Client: What surface does this 77-residue minibinder cover on its target, a bacterial N-acetyltransferase 8-like protein?

The target sequence: MINSILLQEYTTEYQSQVVDLILHIQQNEYNIAITKEDQPDLLDIENFYQHGNGNFWVALHEGIVVGTVALLNIGNHKTALRKMFVKQNYRGKAFNVSNQLLQHAIGWAKERSVEGIYLGTTPQFVAAHHFYEKNGFVSIALDELPMGFPVMKVDKKFYKYTI

The starting binder: NEPQIFQEYFRELMLEYGREFRKLMAALDIEGMKKIQEEVRKKLEKFAEEKGFSQSTKNEIEIFLKFHLNVDGRASR

Consultant: The modelled site spreads across loops, helices and strands, mixing nonpolar patches with charged side chains and exposed backbone. All the structures and binding outcomes here are computed rather than measured.

Client: Each variant is built on the best design so far, the current lead. Which binds more tightly, the starting design or its H68I variant?

Consultant: The starting design is predicted to. This substitution puts a branched hydrocarbon in place of a polar ring in helix 3. Neither complex is modelled reliably, so contacts cannot say why.

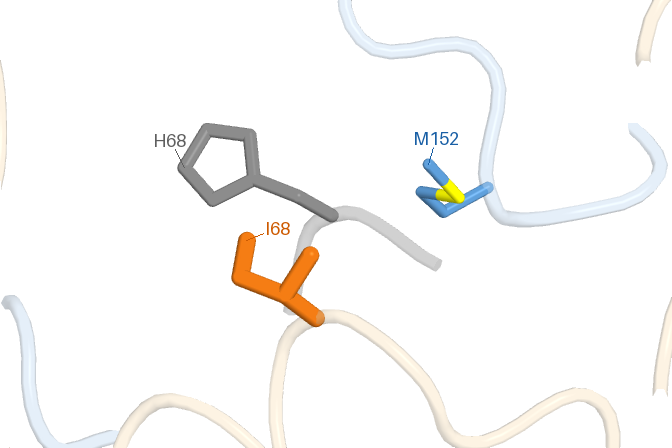
H68I near target M152, with the old binder laid onto the new pose, the old side chain gray, the new one orange and target residues blue. Here and below, any dashes link polar atoms that lie close in one sampled model; the text goes by what most predictions agree on, which may be fewer bonds.

Client: Does D72S strengthen binding?

Consultant: No, predicted binding weakens. A binder loop loses a negative charge, but the binder's placement remains too uncertain to interpret.

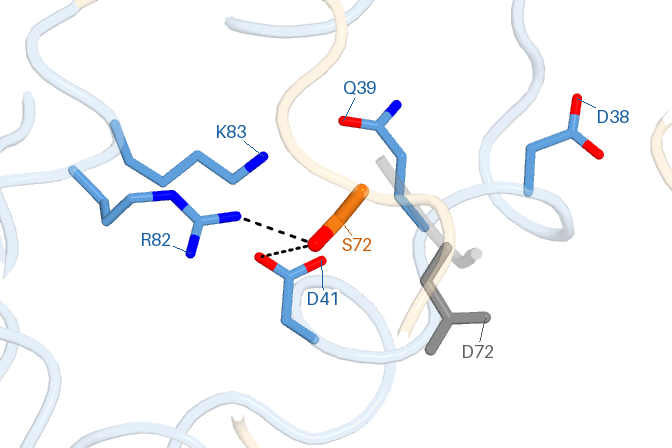
D72S near target D38, Q39, D41, R82 and K83, with the old binder laid onto the new pose.

Client: Suppose I claim K66L makes a better binder. Do you agree?

Consultant: I disagree; it is expected to bind worse. Leucine removes a positive charge from helix 3, again without a trustworthy docking to explain the result.

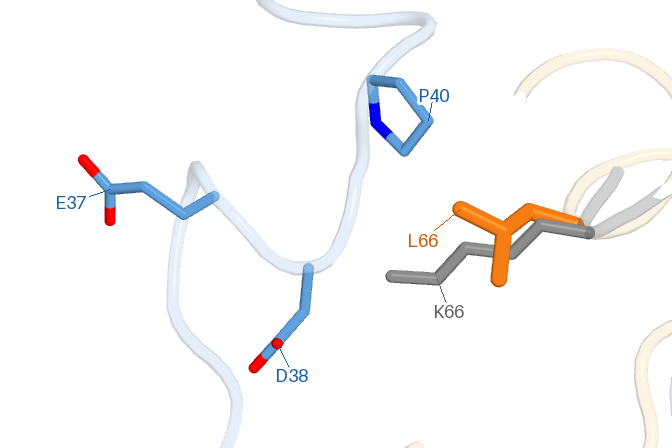
K66L beside target E37, D38 and P40.

Client: Would F64Y bind less well than the start?

Consultant: No, it is predicted to bind better, and becomes the current lead. Tyrosine adds a hydroxyl to this helix 3 ring, and the binder now takes a credible position. Y64 only grazes target N47, which hardly explains the gain.

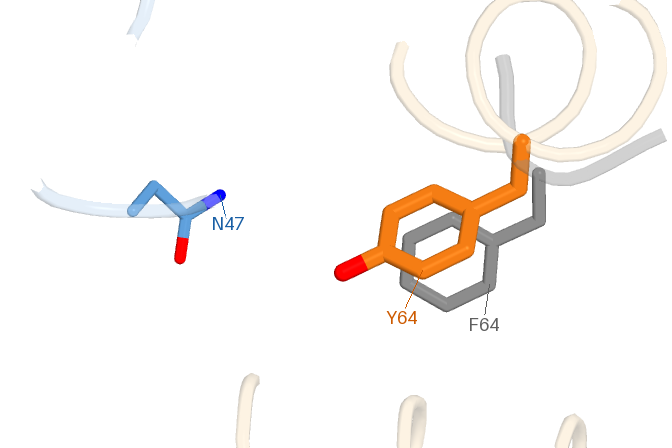
F64Y beside target N47.

Client: Which holds the target more tightly, Q7M or the current lead?

Consultant: The lead, by prediction. Q7, in helix 1, lightly touches target N47 and H51; with methionine, the docking becomes uncertain again. Those polar neighbours may prefer a partner that can hydrogen-bond.

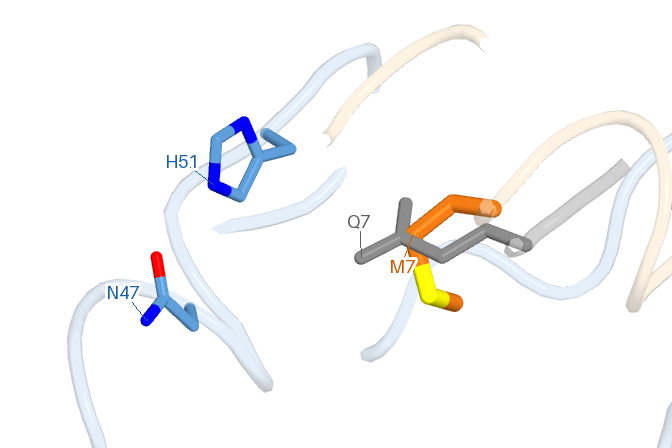
Q7M beside target N47 and H51.

Client: Does R11L bring stronger binding?

Consultant: Yes, far stronger in the model, and it is carried forward. In helix 1, arginine rests against target G75, whereas leucine meets target I74, plausibly a better hydrophobic match. Binder P3 also settles against target H51, and binder Q7 gains hydrogen bonds to the side chain and backbone of target N73.

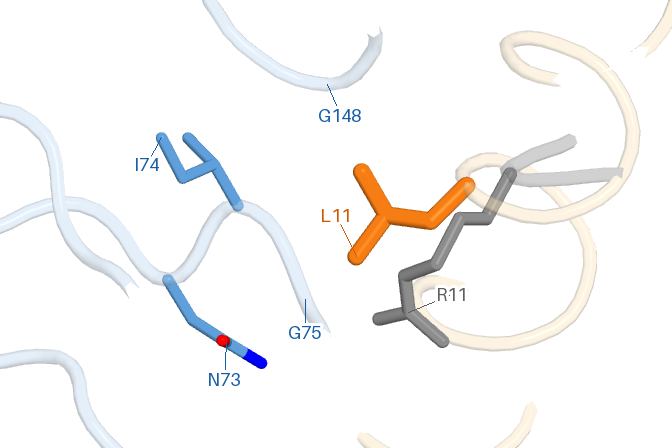
R11L with target N73, I74, G75 and G148.

Client: Say I call M14W an improvement. Agree or disagree?

Consultant: Disagree; predicted binding is far worse. M14 in helix 1 just brushes target M147 and G148. Tryptophan hydrogen-bonds to the M147 backbone and presses on G148, but binder Q7 and H68 lose their bonds to the target backbone. Its bulk may displace the surrounding interface.

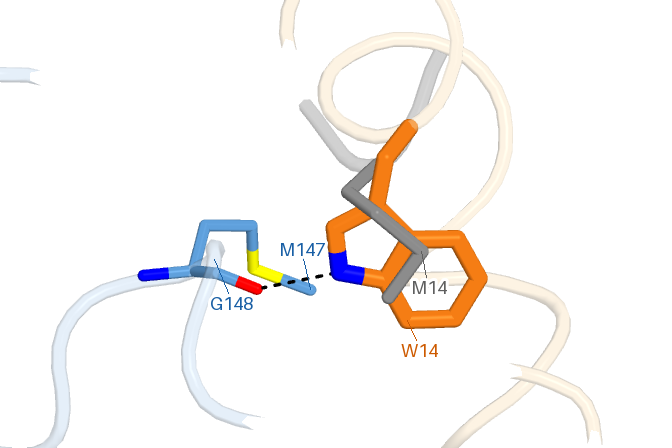
M14W beside target M147 and G148.

Client: Would R74Y bind less well than the current lead?

Consultant: No, it is expected to do about as well, so the lead stands. This loop arginine forms a salt bridge with target D38 and a hydrogen bond to the backbone of target A33, while tyrosine merely skims target I34. Those polar links appear dispensable.

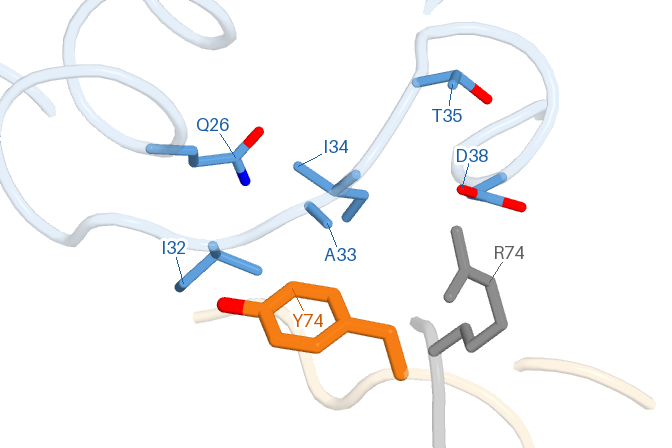
R74Y with target Q26, A33, I34 and D38.

Client: Compare M14R with the current lead. Which binds more tightly?

Consultant: The lead, by a wide predicted margin. Arginine adds only glancing contacts with target N73 and I74, while binder P3 and Q7 lose interactions with target H51. As with tryptophan, a larger residue here may push helix 1 out of place.

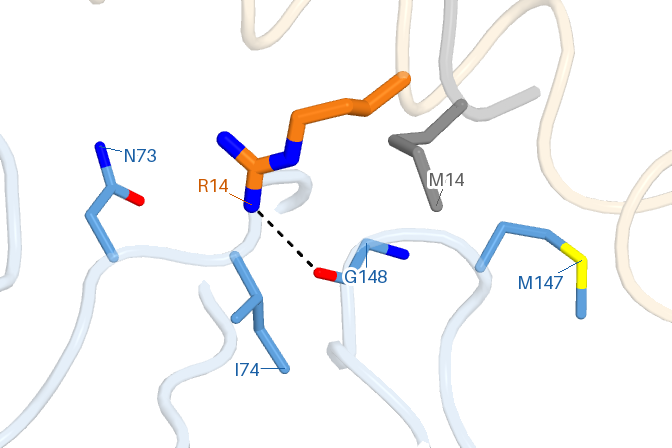
M14R with target N73, I74, M147 and G148.

Client: Does I63R improve binding?

Consultant: No, computed binding matches the lead, which stays. In helix 3, isoleucine lies against target P40, D41 and F48; arginine keeps P40 and reaches target L43. New packing of binder F67 on target L72 and P150 may offset the losses.

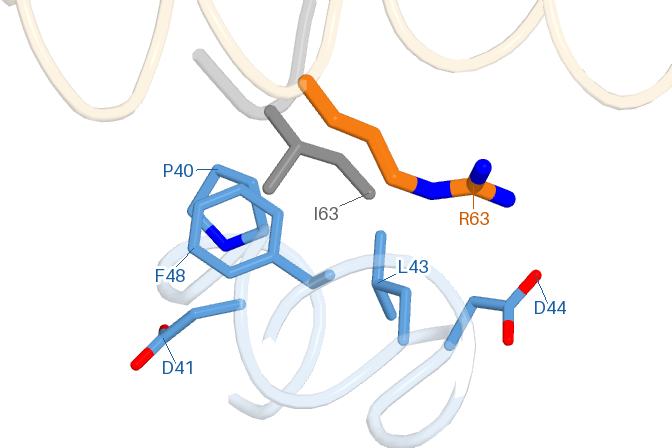
I63R with target P40, D41, L43 and F48.

Client: Would you agree that L15Y is a better binder?

Consultant: No, it is predicted to be about equal, and is not kept. Leucine in helix 1 scarcely reaches target M147. Tyrosine covers target M147 and G148 and hydrogen-bonds to target N76 and the I74 backbone. However, binder Q7 loses its bond to the target N73 backbone and binder E60 leaves target F48, so the changes may cancel.

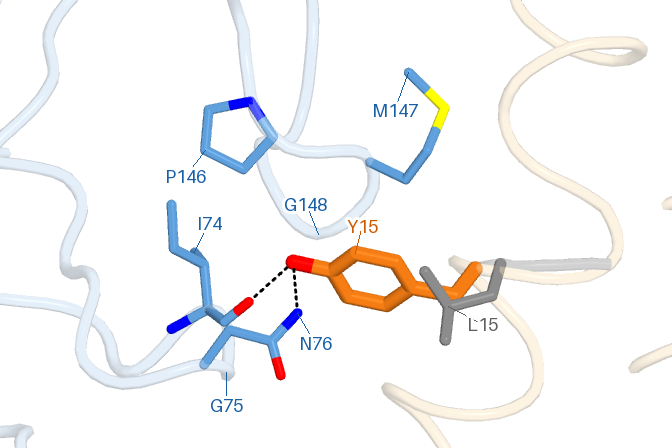
L15Y with target I74, N76, M147 and G148.

Client: Would H68L bind less well?

Consultant: Yes, far less well in the prediction. Both side chains sit against target P150, but only histidine hydrogen-bonds to the backbone of target G148. Binder P3, Q7 and S56 lose contacts too. Together with H68I, this suggests that hydrophobic packing cannot replace the polar ring.

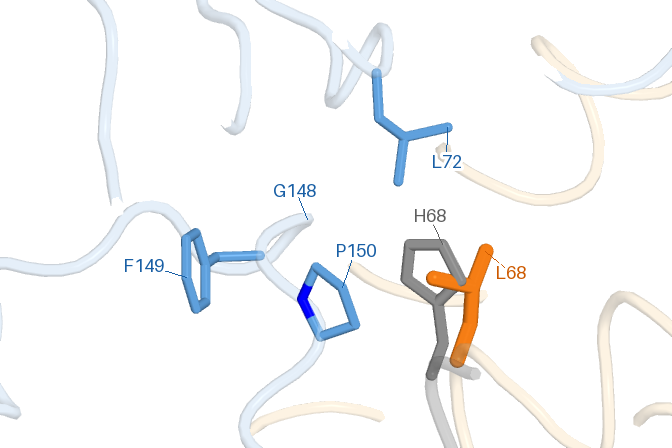
H68L with target L72, G148, F149 and P150.

Client: Between Q7H and the current lead, which binds more tightly?

Consultant: Neither; they look equivalent in the models, so Q7 stays. Histidine gives up glutamine's bonds to the side chains of target H51 and N73, but still lies against both and bonds to the N73 backbone. That ability may be what methionine lacks.

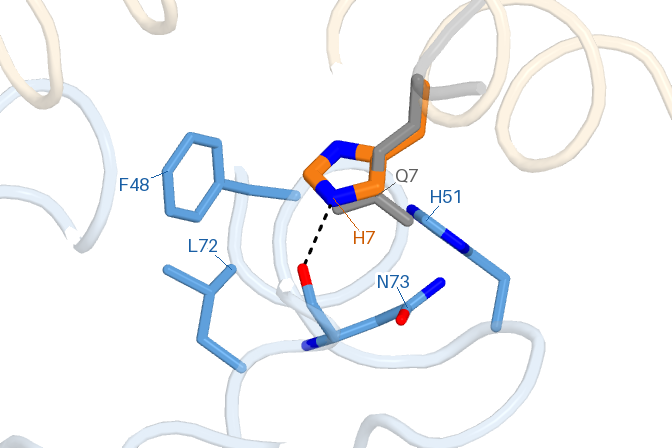
Q7H beside target H51 and N73.

Client: Does L28D produce stronger binding?

Consultant: Yes, predicted binding strengthens, and this variant becomes the current lead. The loop leucine hardly meets target K153, whereas aspartate forms a salt bridge with it. Pairing opposite charges is the likely benefit.

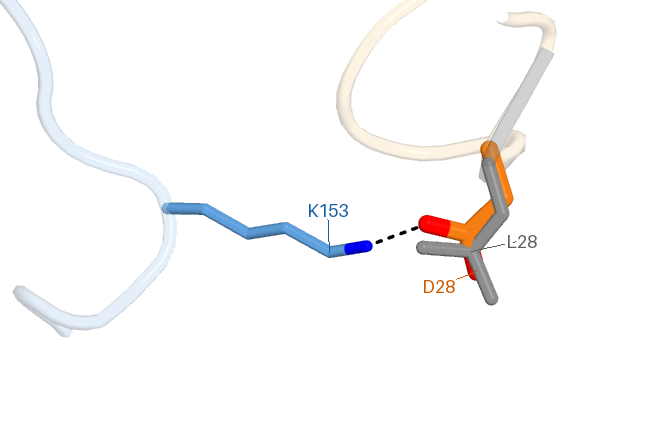
L28D beside target K153.

Client: Take the claim that Y64L binds better. Does it hold?

Consultant: No, it is modelled as binding worse. In the current lead, Y64 leans on target F48; leucine finds no stable contact, and binder P3 and Q4 come away from target H51. The reach of an aromatic ring seems useful, though tyrosine's advantage over phenylalanine suggests the hydroxyl matters as well.

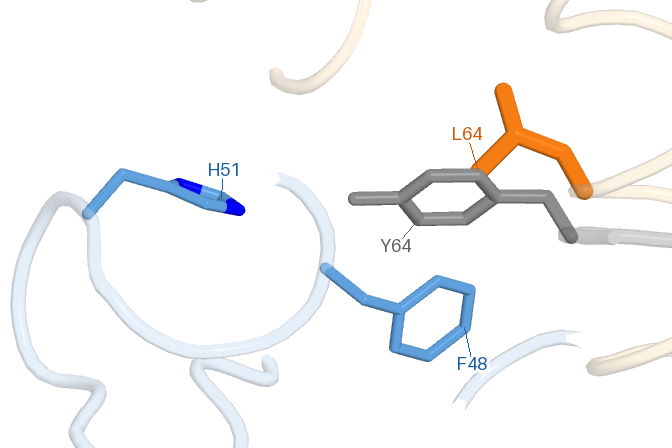
Y64L beside target F48 and H51.

Client: Would F67I weaken binding relative to the lead?

Consultant: No, it is predicted to bind better, and is carried forward. In helix 3, isoleucine retains phenylalanine's contacts with target D41, F48 and P150 while dropping L72 and R82. A compact hydrophobic group may fit this space more comfortably despite touching less.

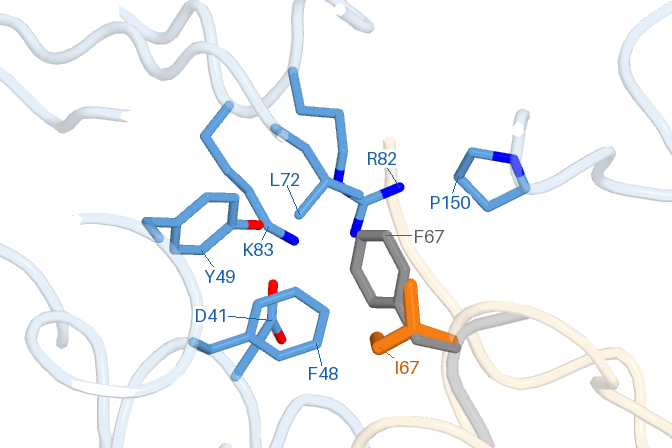
F67I with target D41, F48, L72, R82 and P150.

Client: Which is the tighter binder, K66M or the current lead?

Consultant: Neither, by prediction, so K66 remains. Both side chains lie along target D38 and P40, suggesting that the charge is unnecessary. Branched leucine may fit less well than these flexible chains, although its result comes from the starting design.

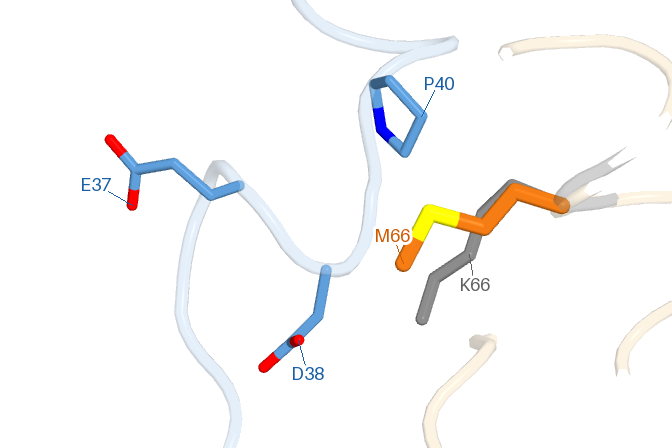
K66M beside target E37, D38 and P40.

Client: Does R77Q tighten binding?

Consultant: No, expected binding is about the same, and the lead is unchanged. The binder's terminal arginine forms a salt bridge with target D155; glutamine instead hydrogen-bonds to target D155, R82 and the P150 backbone. Both keep a backbone-to-backbone bond with target K83, which may explain the tolerance.

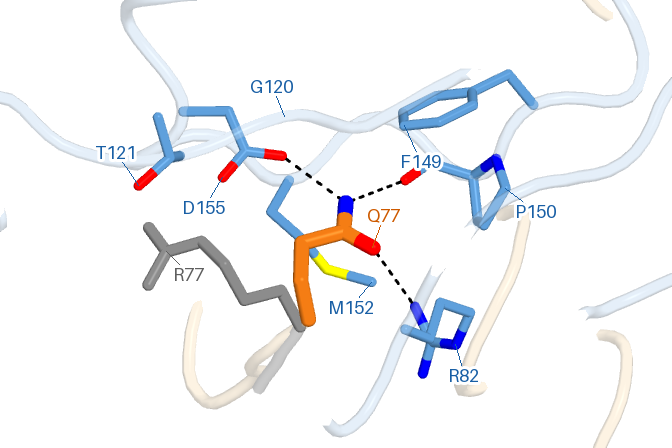
R77Q with target R82, G120, T121, P150 and D155.

Client: If I say S56H binds better, do you agree?

Consultant: I disagree; the prediction is about equal, and S56 stays. Serine in helix 3 hydrogen-bonds to target N47. Histidine preserves that link and adds another to target D44, with no evident benefit.

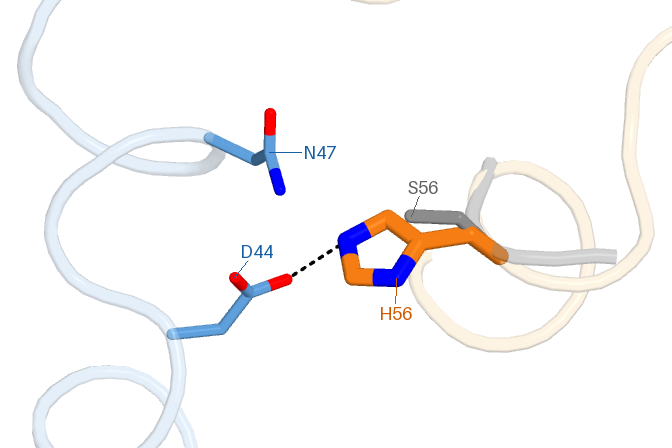
S56H beside target D44 and N47.

Client: Which design comes out best overall?

Consultant: The one carrying R11L, L28D, F64Y and F67I. It is predicted to bind far better than the start, with a confidently modelled interface.

Its sequence: NEPQIFQEYFLELMLEYGREFRKLMAADDIEGMKKIQEEVRKKLEKFAEEKGFSQSTKNEIEIYLKIHLNVDGRASR

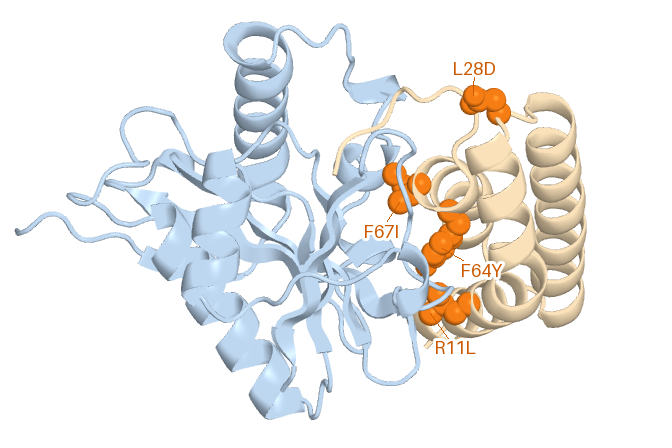
The whole final complex, with the target pale blue, the binder pale orange and side chains that differ from the start as orange spheres.

Client: So what does this target want from a binder?

Consultant: The predictions favor well-fitted hydrophobic packing bordered by polar contacts. In binder helix 1, that means leucine at 11 against target I74 and a hydrogen-bonding glutamine or histidine at 7 beside target H51 and N73. In the following loop, they favor aspartate at 28 opposite target K153. In helix 3, they favor tyrosine at 64 and compact isoleucine at 67 against target F48, with histidine at 68 bonding to the backbone of target G148.

Binder R22 and S76 also make hydrogen bonds to the target, but no variant tests them. Binder positions 15, 56, 63, 66, 74 and 77 each accept an alternative without predicted gain, so extra contacts alone are a poor guide.

The predictions argue against tryptophan or arginine at binder position 14, aliphatic residues at 68, leucine at 64 and methionine at 7. With less structural support, they also disfavor leucine at 66 and serine at 72.